Reading an antibody interface on a haloarchaeal DUF4198 domain, one substitution at a time

The surface covered by this binder is a patch of β-strands and the loops beside them. Arginines and acidic residues are interleaved there with aromatic and aliphatic side chains, so a partner must satisfy charge and bury greasy surface at once. The target is a DUF4198 domain-containing protein from Halobacteria, and the binder is an antibody Fv, a heavy-chain variable domain (HC) paired with a light-chain one (LC). All structures and binding effects described here are model predictions, not experimental findings.

Target sequence: MLTTHIKVDRQLVLETDRDDATVGDTVTVRVRDDWNRPVEGATIRTERGEHRTDESGRCRLTFREPGFWTLVAVKPSTDRVAYEPGRLLLRVASGSSSPRVVR
Starting binder, HC then LC: VH: QVQLQQSGPGLVKPSGTLSLTCAVSGASITSSALWSWVRQSPGRGLEWIGGIFLGGDTFYSPSLKSRVTMSVDQPKNQFSLHLTSVTAADTAVYYCARWDPEGDYWGQGTLVTVSS VL: DIQLTQSPSSLSVSVGDRVTITCRASQAIGLFLAWYQQKPGKAPKLLLYAADILQSGVPSRFSGSGSGTDFTLTISSLQPEDFATYYCQHNSRSTFFGGGTKVEIK

The predicted pose of the binder on its target:
């Protein structure tokens, strides 16, 4: 049987379960495609490491340093699907706000 | 579509304050993006000055952080750069920029000359 | 602070040449290096991010490689519109630029 050479392009999109994160929080990142289907086995790259998505397209990340973080999602293409990388900027606040002084 | 329009004076006296504003259209300044200032001079190339994330928190280049502040005017959908105690070394083309997953958007650039 | 050192600082090349530009980081930055093209009087234009990911709309003759501290931008067959200055950039938790590489007509 001849394998077809037609590939479907799927654009990876990253989403997070919260608008704000702080150092030490666990953030759930979801990877889906541009048809809103979860993407299992995608790799989420950060400056500090790589993480894989589960069957629901999710993985949990904890950030140890404050600042803005670039997340990049990739998945190797198959003979039927070309995955286009996605990226997301996530803000991580320091865990210390200015404490209120109560007299 | 997202557009960035810069404004501000092109001439600043030594020891004065450089002030530039970037007006944003096609997106909210509080959207999930990094709203940045970058400068470029013939001798130093491109240099990131700092940025505003999610319309509030600021991040400054370590080399400039003692002299730089940034602010947001949410009603006008604008963000601004202030660089104090300027010298001739601060003469450069200044760009505002938005960096996000959908691509880069840059202002038109403003040449600021520091001269008596 | 991270220092990015580009080499060479300039190149004289002909249309059709294969061009290779390098960027070295003073400490490991993983894959978080981008490449920009800039023409005189214009803002920089993103070519690649995360070392080897081509920005949408950028011709496939541009490619990137590397990880850690050593990164390369390659133009497989230079076109007339590719004469420009090229910058590397580290952009994750803070942003640093290389000094640039000017690619000029021989």

Numbering runs sequentially along each chain, not by an antibody scheme. Binder residues always carry HC or LC. On the target, the strands contribute T16, R45, T46, G67 to T70, V72, V74, R87 to L89 and R91, while D19, D20, E47, R48, E65, P66 and P85 sit in loops. Most binder residues discussed lie in the six complementarity-determining loops, CDR-H1 to H3 and CDR-L1 to L3. The model cannot place the starting binder on the target with confidence, so the first parent comes without a reliable list of contacts. Each step alters the current parent, and a variant replaces it only if it is predicted to bind better.

The first step changes three loops together: HC A33L in CDR-H1, HC F59Q in CDR-H2 and LC A50F in CDR-L2. In the binder, this trio is predicted to weaken binding to the target, and the starting design remains the parent. Two small alanines become large and nonpolar, while an aromatic ring becomes a polar amide. Neither version has a trustworthy placement, so contacts cannot explain the result or divide it among the three.

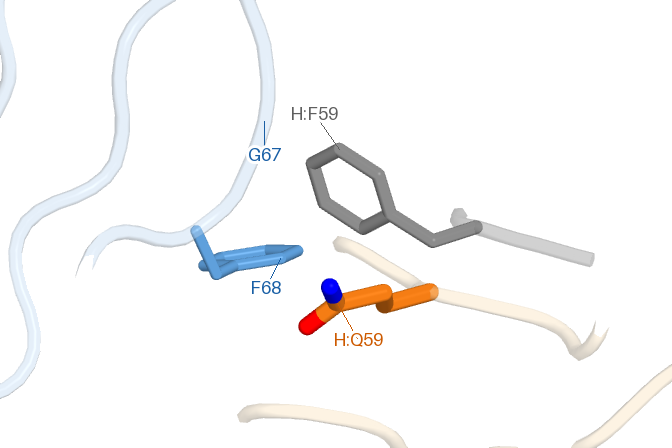
Close-up of HC F59Q, with the old side chain in gray, the new one in orange and target residues G67 and F68 in blue. In every panel, a dashed line is a polar contact in that particular model; the text goes by what most predictions agree on, which may be fewer bonds.

Next comes HC L34F, also in CDR-H1. Predicted binding by the L34F variant trails that of the parent, which is kept. The substitution exchanges a branched aliphatic side chain for a flat, bulkier aromatic one. Added size may be the difficulty, but again there is no dependable placement before or after to test that idea.

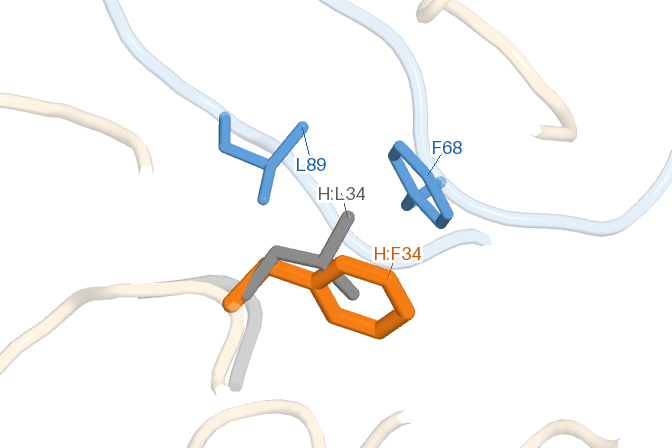
Close-up of HC L34F beside target residues F68 and L89.

The third step is HC P101N, in CDR-H3. Grafting P101N onto the parent is predicted to improve its grip on the target, and this variant becomes the new parent. The model now settles on a binding arrangement. In it, the HC N101 backbone hydrogen-bonds to the target's R87, its side chain hydrogen-bonds to the backbone of L89, and the residue rests against R87 and L88. A likely reason is that asparagine has a polar side chain able to make the L89 bond, which proline's ring cannot.

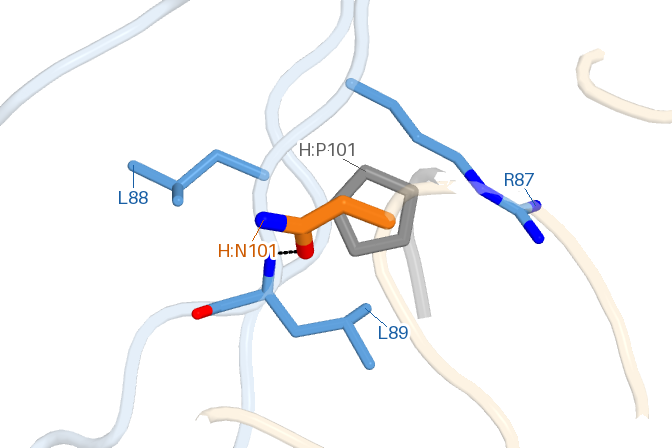
Close-up of HC P101N beside target residues R87, L88 and L89.

Three heavy-chain positions then change together: L54F and G55N in CDR-H2, and G103V in CDR-H3. In the binder, the trio is predicted to weaken binding to the target by a large margin, so the parent stays. In the parent, HC L54 and HC G55 only graze the target's R91, and HC G103 only grazes R87. With all three altered, the model loses its confident placement. Such faint contacts do not explain so large a drop, and the culprit cannot be singled out.

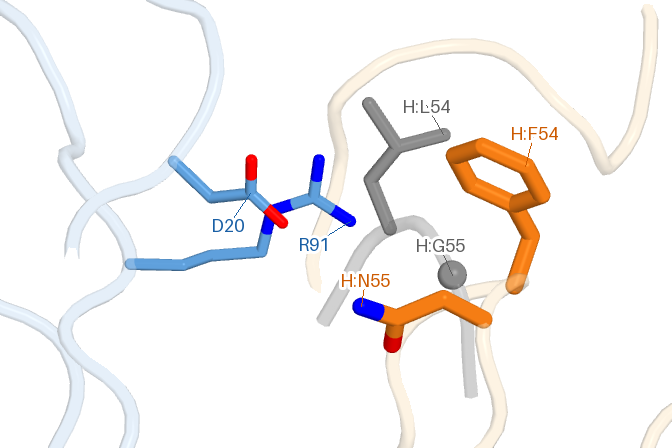
Close-up of HC L54F/G55N beside target residues D20 and R91.

HC G56Y, in CDR-H2, is the next step. Predicted binding by the G56Y variant resembles that of the parent, which is retained. HC G56 has no lasting contact with the target, whereas the tyrosine side chain forms a hydrogen bond to D20. Tyrosine brings a hydroxyl where glycine has no side chain at all, but this one polar contact is perhaps too modest to shift the prediction.

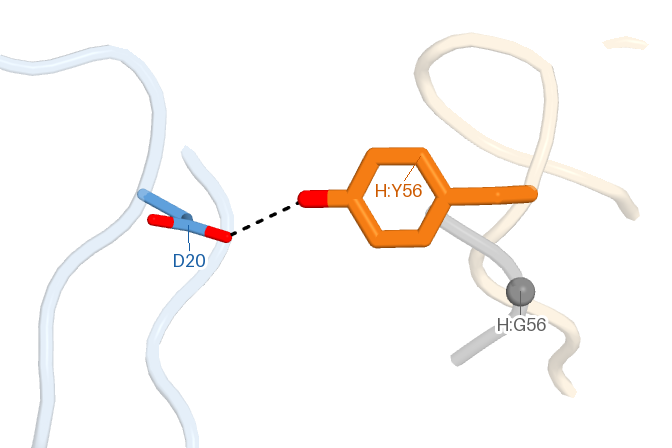
Close-up of HC G56Y beside target residue D20.

HC S32K places a long, positively charged side chain in CDR-H1. Grafting S32K onto the parent is expected to leave its grip on the target unchanged, and the parent carries on. HC S32 brushes L89; HC K32 brushes T16, L88 and L89. None of these three target residues is acidic, which may be why the new charge earns little.

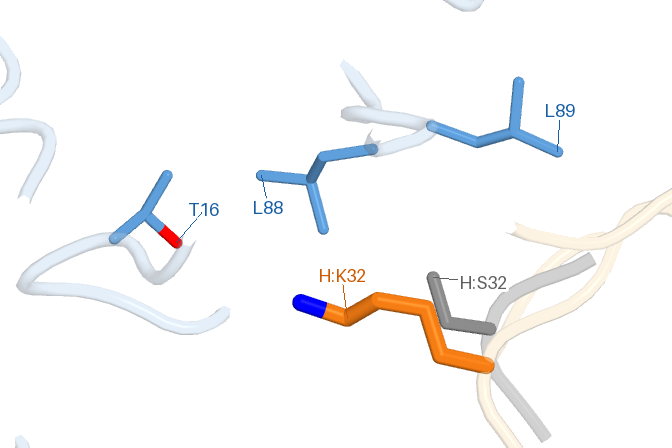
Close-up of HC S32K beside target residues T16, L88 and L89.

The following step, HC G103D, puts an acid in CDR-H3. In the binder, it is predicted to leave binding to the target about as it is, so the parent is unchanged. Both HC G103 and HC D103 touch R87 only lightly. Opposite charges attract, yet no salt bridge appears in the model, and the neighboring HC D100 loses its backbone hydrogen bond to R87. A weak attraction and a lost bond may roughly cancel.

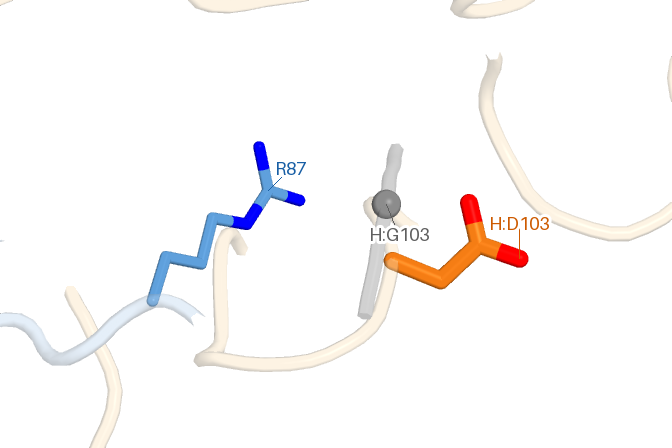
Close-up of HC G103D beside target residue R87.

HC N101Y returns to the CDR-H3 position altered in the third step. Predicted binding by the N101Y variant trails that of the parent, and HC N101 is kept. Tyrosine still lies against the target's R87, but the backbone hydrogen bond to R87, the side-chain bond to the L89 backbone and the contact with L88 all disappear. The larger ring probably cannot stand in for asparagine's compact amide.

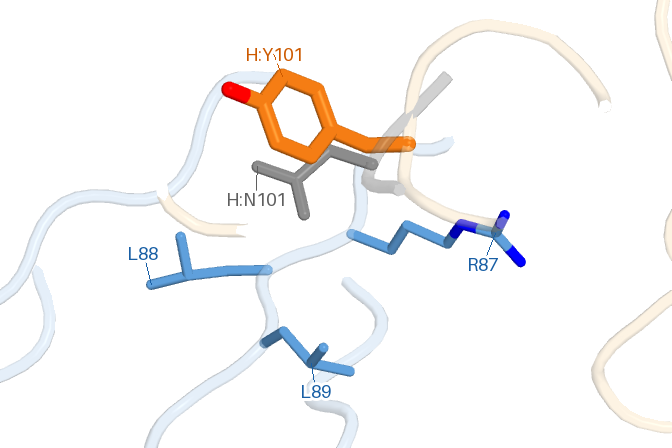
Close-up of HC N101Y beside target residues R87, L88 and L89.

Now HC F59L in CDR-H2, HC G103W in CDR-H3 and LC R93K in CDR-L3 are combined. Grafting the three onto the parent is predicted to loosen its grip on the target severely, so none is carried forward. In the parent, HC F59 sits against G67 and F68, HC G103 skims R87, and LC R93 forms salt bridges with E47 and E65 despite lying near the like-charged R48. The variant has no confident placement. Lysine keeps the positive charge of arginine, so loss of charge is not the answer, and the three effects cannot be separated.

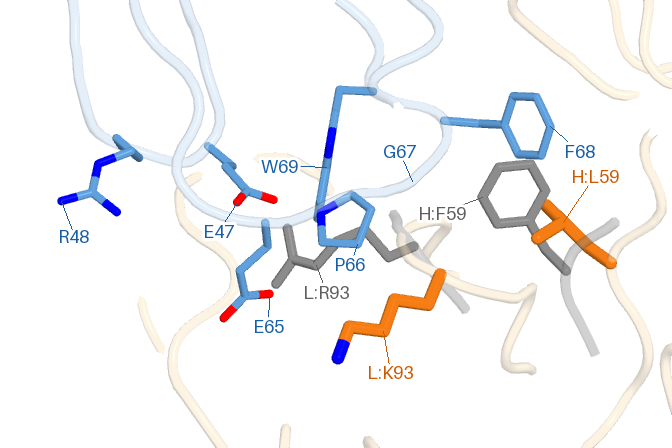
Close-up of LC R93K and HC F59L beside target residues E47, R48, E65, P66, G67, F68 and W69.

LC A50K is tried alone, in CDR-L2. In the binder, it is predicted to weaken binding to the target by a large margin, and the parent keeps its alanine. LC A50 makes slight contact with the target's V72; with lysine the confident placement is gone. A long, charged side chain is probably a poor match for a spot facing a nonpolar valine.

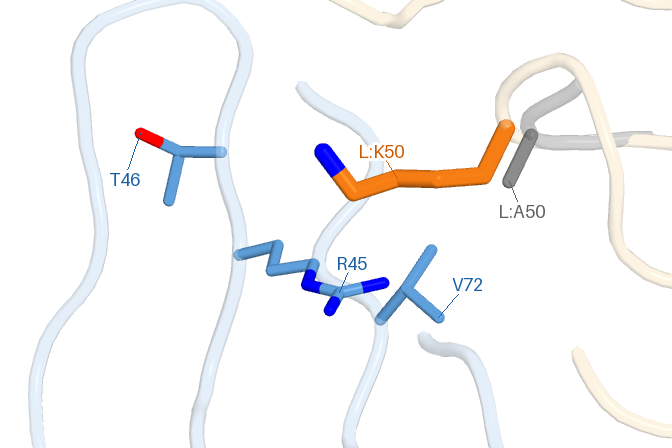
Close-up of LC A50K beside target residues R45, T46 and V72.

Three CDR-H3 substitutions follow together: HC W99F, HC N101Y and HC G103S. Predicted binding by this variant trails that of the parent, which remains in place. HC F99 touches L89 as lightly as HC W99 did, and HC S103 touches R87 as lightly as HC G103. HC Y101 keeps its backbone bond to R87 but again lacks the L88 contact and the side-chain bond to the L89 backbone, while LC R93 no longer rests on E65. Since N101Y alone was already predicted to be worse, it may account for much of this result, though the other two are not cleared.

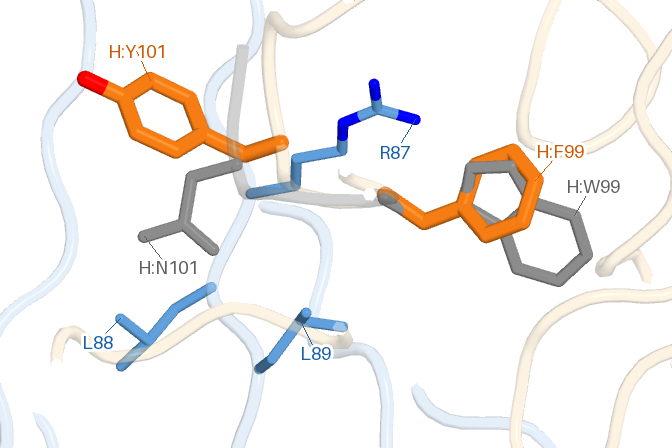
Close-up of HC N101Y/W99F beside target residues R87, L88 and L89.

The next trio is HC N101D in CDR-H3, LC Y49D in the light-chain framework and LC A50K in CDR-L2. Grafting these onto the parent is predicted to loosen its grip on the target severely, and the parent stands. It loses confident placement, and with it the contacts of HC N101 and the packing of LC Y49 against R87. LC A50K had a similarly large predicted cost by itself, so it could be enough to explain the drop; what the two aspartates add remains unknown.

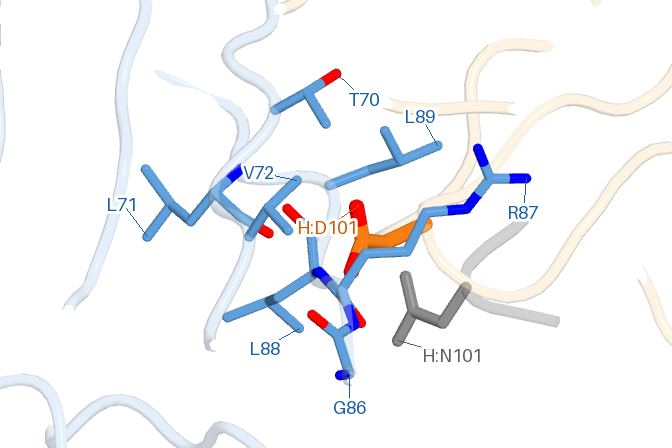
Close-up of HC N101D, with the variant laid onto the earlier design's pose, beside target residues T70, L71, V72, G86, R87, L88 and L89.

HC G55K, in CDR-H2, is tested singly. In the binder, it is predicted to leave binding to the target about as it is, so the parent does not change. HC G55 scarcely meets R91, whereas HC K55 lies along it. Both side chains are positive, so the extra contact is probably offset by repulsion.

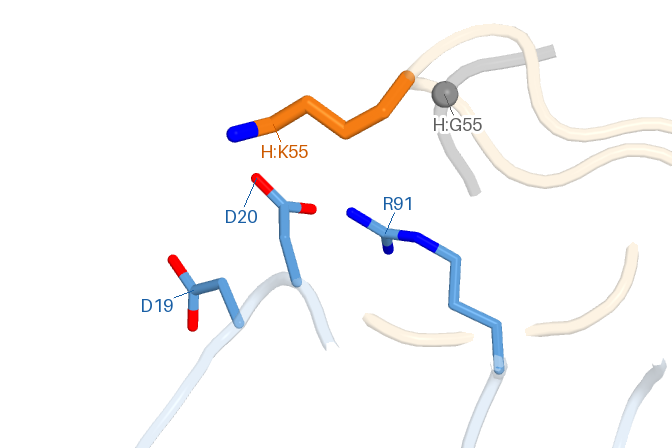
Close-up of HC G55K beside target residues D19, D20 and R91.

HC D100V replaces an acid with a nonpolar side chain in CDR-H3. Predicted binding by the D100V variant trails that of the parent by a wide margin, and HC D100 is kept. Its backbone hydrogen bond to R87 vanishes along with the confident placement. Yet G103D lost that same bond at no predicted cost, so the bond alone is not a sufficient reason, and the contacts leave the result unexplained.

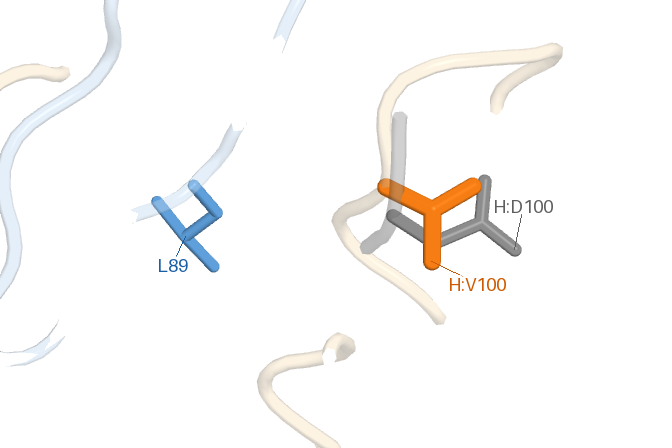
Close-up of HC D100V beside target residue L89.

HC S32N in CDR-H1, HC F53Q in CDR-H2 and LC S92Q in CDR-L3 arrive together. Grafting them onto the parent is predicted to leave its grip on the target about the same, so the parent continues. The HC N32 side chain gains a hydrogen bond to the L89 backbone. HC Q53 keeps contact with F68 and R91 but gives up L89 and L90, as expected of a less greasy side chain. LC Q92 trades a hydrogen bond to E47 for one to the T70 backbone, plus contact with W69 and T70. Elsewhere, HC E102 and LC Q55 gain hydrogen bonds to R87 as HC D100 loses its own. Gains and losses appear to balance.

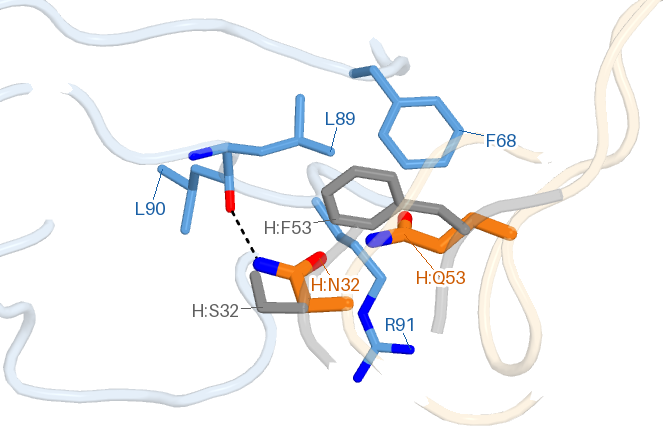
Close-up of HC F53Q/S32N beside target residues F68, L89, L90 and R91.

LC F32M, in CDR-L1, exchanges an aromatic ring for a flexible, nonpolar chain. In the binder, it is predicted to strengthen binding to the target by a large margin, and it becomes the new parent. Both side chains lie against the same five target residues, R45, T46, E47, T70 and V72, so the contact list does not explain the gain. Methionine's flexibility may let it fit this mixed surface better, but that is only a guess.

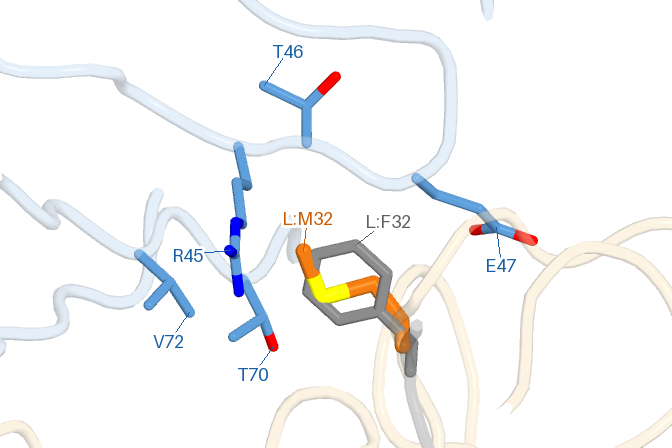
Close-up of LC F32M beside target residues R45, T46, E47, T70 and V72.

The next step joins HC S32K in CDR-H1, HC G56Y in CDR-H2 and LC N91D in CDR-L3. Predicted binding by this variant surpasses that of the parent, and all three substitutions are carried forward. HC K32 lightly touches T16, D19, L88 and L89, HC Y56 hydrogen-bonds to D20, and LC D91 keeps the backbone hydrogen bond to T70 that LC N91 made. HC L54 now reaches D19 and LC R93 meets E47, while HC W48 loses F68, HC F59 loses G67 and LC M32 loses V72. HC S32K and HC G56Y each looked neutral alone on an earlier parent, and LC N91D was never tried alone, so the gain belongs to the set. A lysine and a hydroxyl near two aspartates make a plausible, unproven reason.

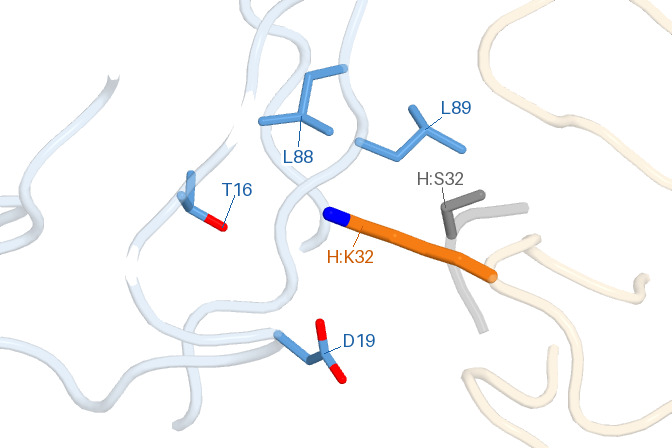
Close-up of HC S32K beside target residues T16, D19, L88 and L89.

That last variant is the overall best, predicted to bind far better than the starting design and placed with confidence. It differs from the start by HC S32K/G56Y/P101N and LC F32M/N91D.

Final binder, HC then LC: VH: QVQLQQSGPGLVKPSGTLSLTCAVSGASITSKALWSWVRQSPGRGLEWIGGIFLGYDTFYSPSLKSRVTMSVDQPKNQFSLHLTSVTAADTAVYYCARWDNEGDYWGQGTLVTVSS VL: DIQLTQSPSSLSVSVGDRVTITCRASQAIGLMLAWYQQKPGKAPKLLLYAADILQSGVPSRFSGSGSGTDFTLTISSLQPEDFATYYCQHDSRSTFFGGGTKVEIK

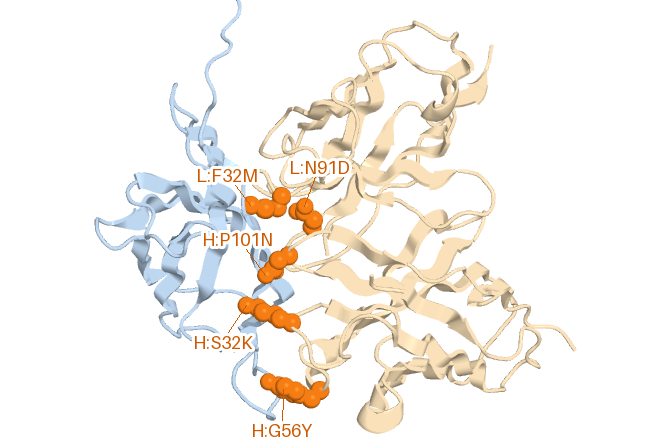
The whole final complex, with the target in pale blue, the binder in pale orange and the side chains that differ from the start as orange spheres.

What does this target want from a binder? At HC 101, the predictions favor asparagine, whose side chain reaches the L89 backbone; tyrosine is worse alone, and aspartate appears only in a failing trio. At LC 32 they favor methionine over phenylalanine, for reasons the contacts do not reveal. LC 50, facing V72, should stay small: lysine is strongly disfavored alone, and phenylalanine appears only in a weaker trio. HC D100 is also worth keeping, since valine is costly there, though why is unclear.

Charge needs matching partners. In the final model, LC R93 pairs with E47 and E65, HC D57 with R91, and LC D52 with R45. The last two were never varied, and LC R93K was tried only in company, so these are sensible residues to preserve rather than proven requirements. Nonpolar packing matters too: HC L34, HC F53 and HC F59 all cover F68. Phenylalanine at HC 34 looked worse, before any confident placement existed; glutamine at HC 53 was tolerated within a neutral trio; and replacements at HC 59 appeared only in losing combinations.

Around the rim there is more freedom. HC 32, 55, 56 and 103 each accept at least one larger or charged side chain with little predicted change, and lysine at HC 32 with tyrosine at HC 56 belongs to the best set, near D19 and D20. The predictions therefore favor keeping the compact asparagine in CDR-H3, a flexible nonpolar side chain at LC 32 and a small residue at LC 50, and avoiding a long charged chain against V72.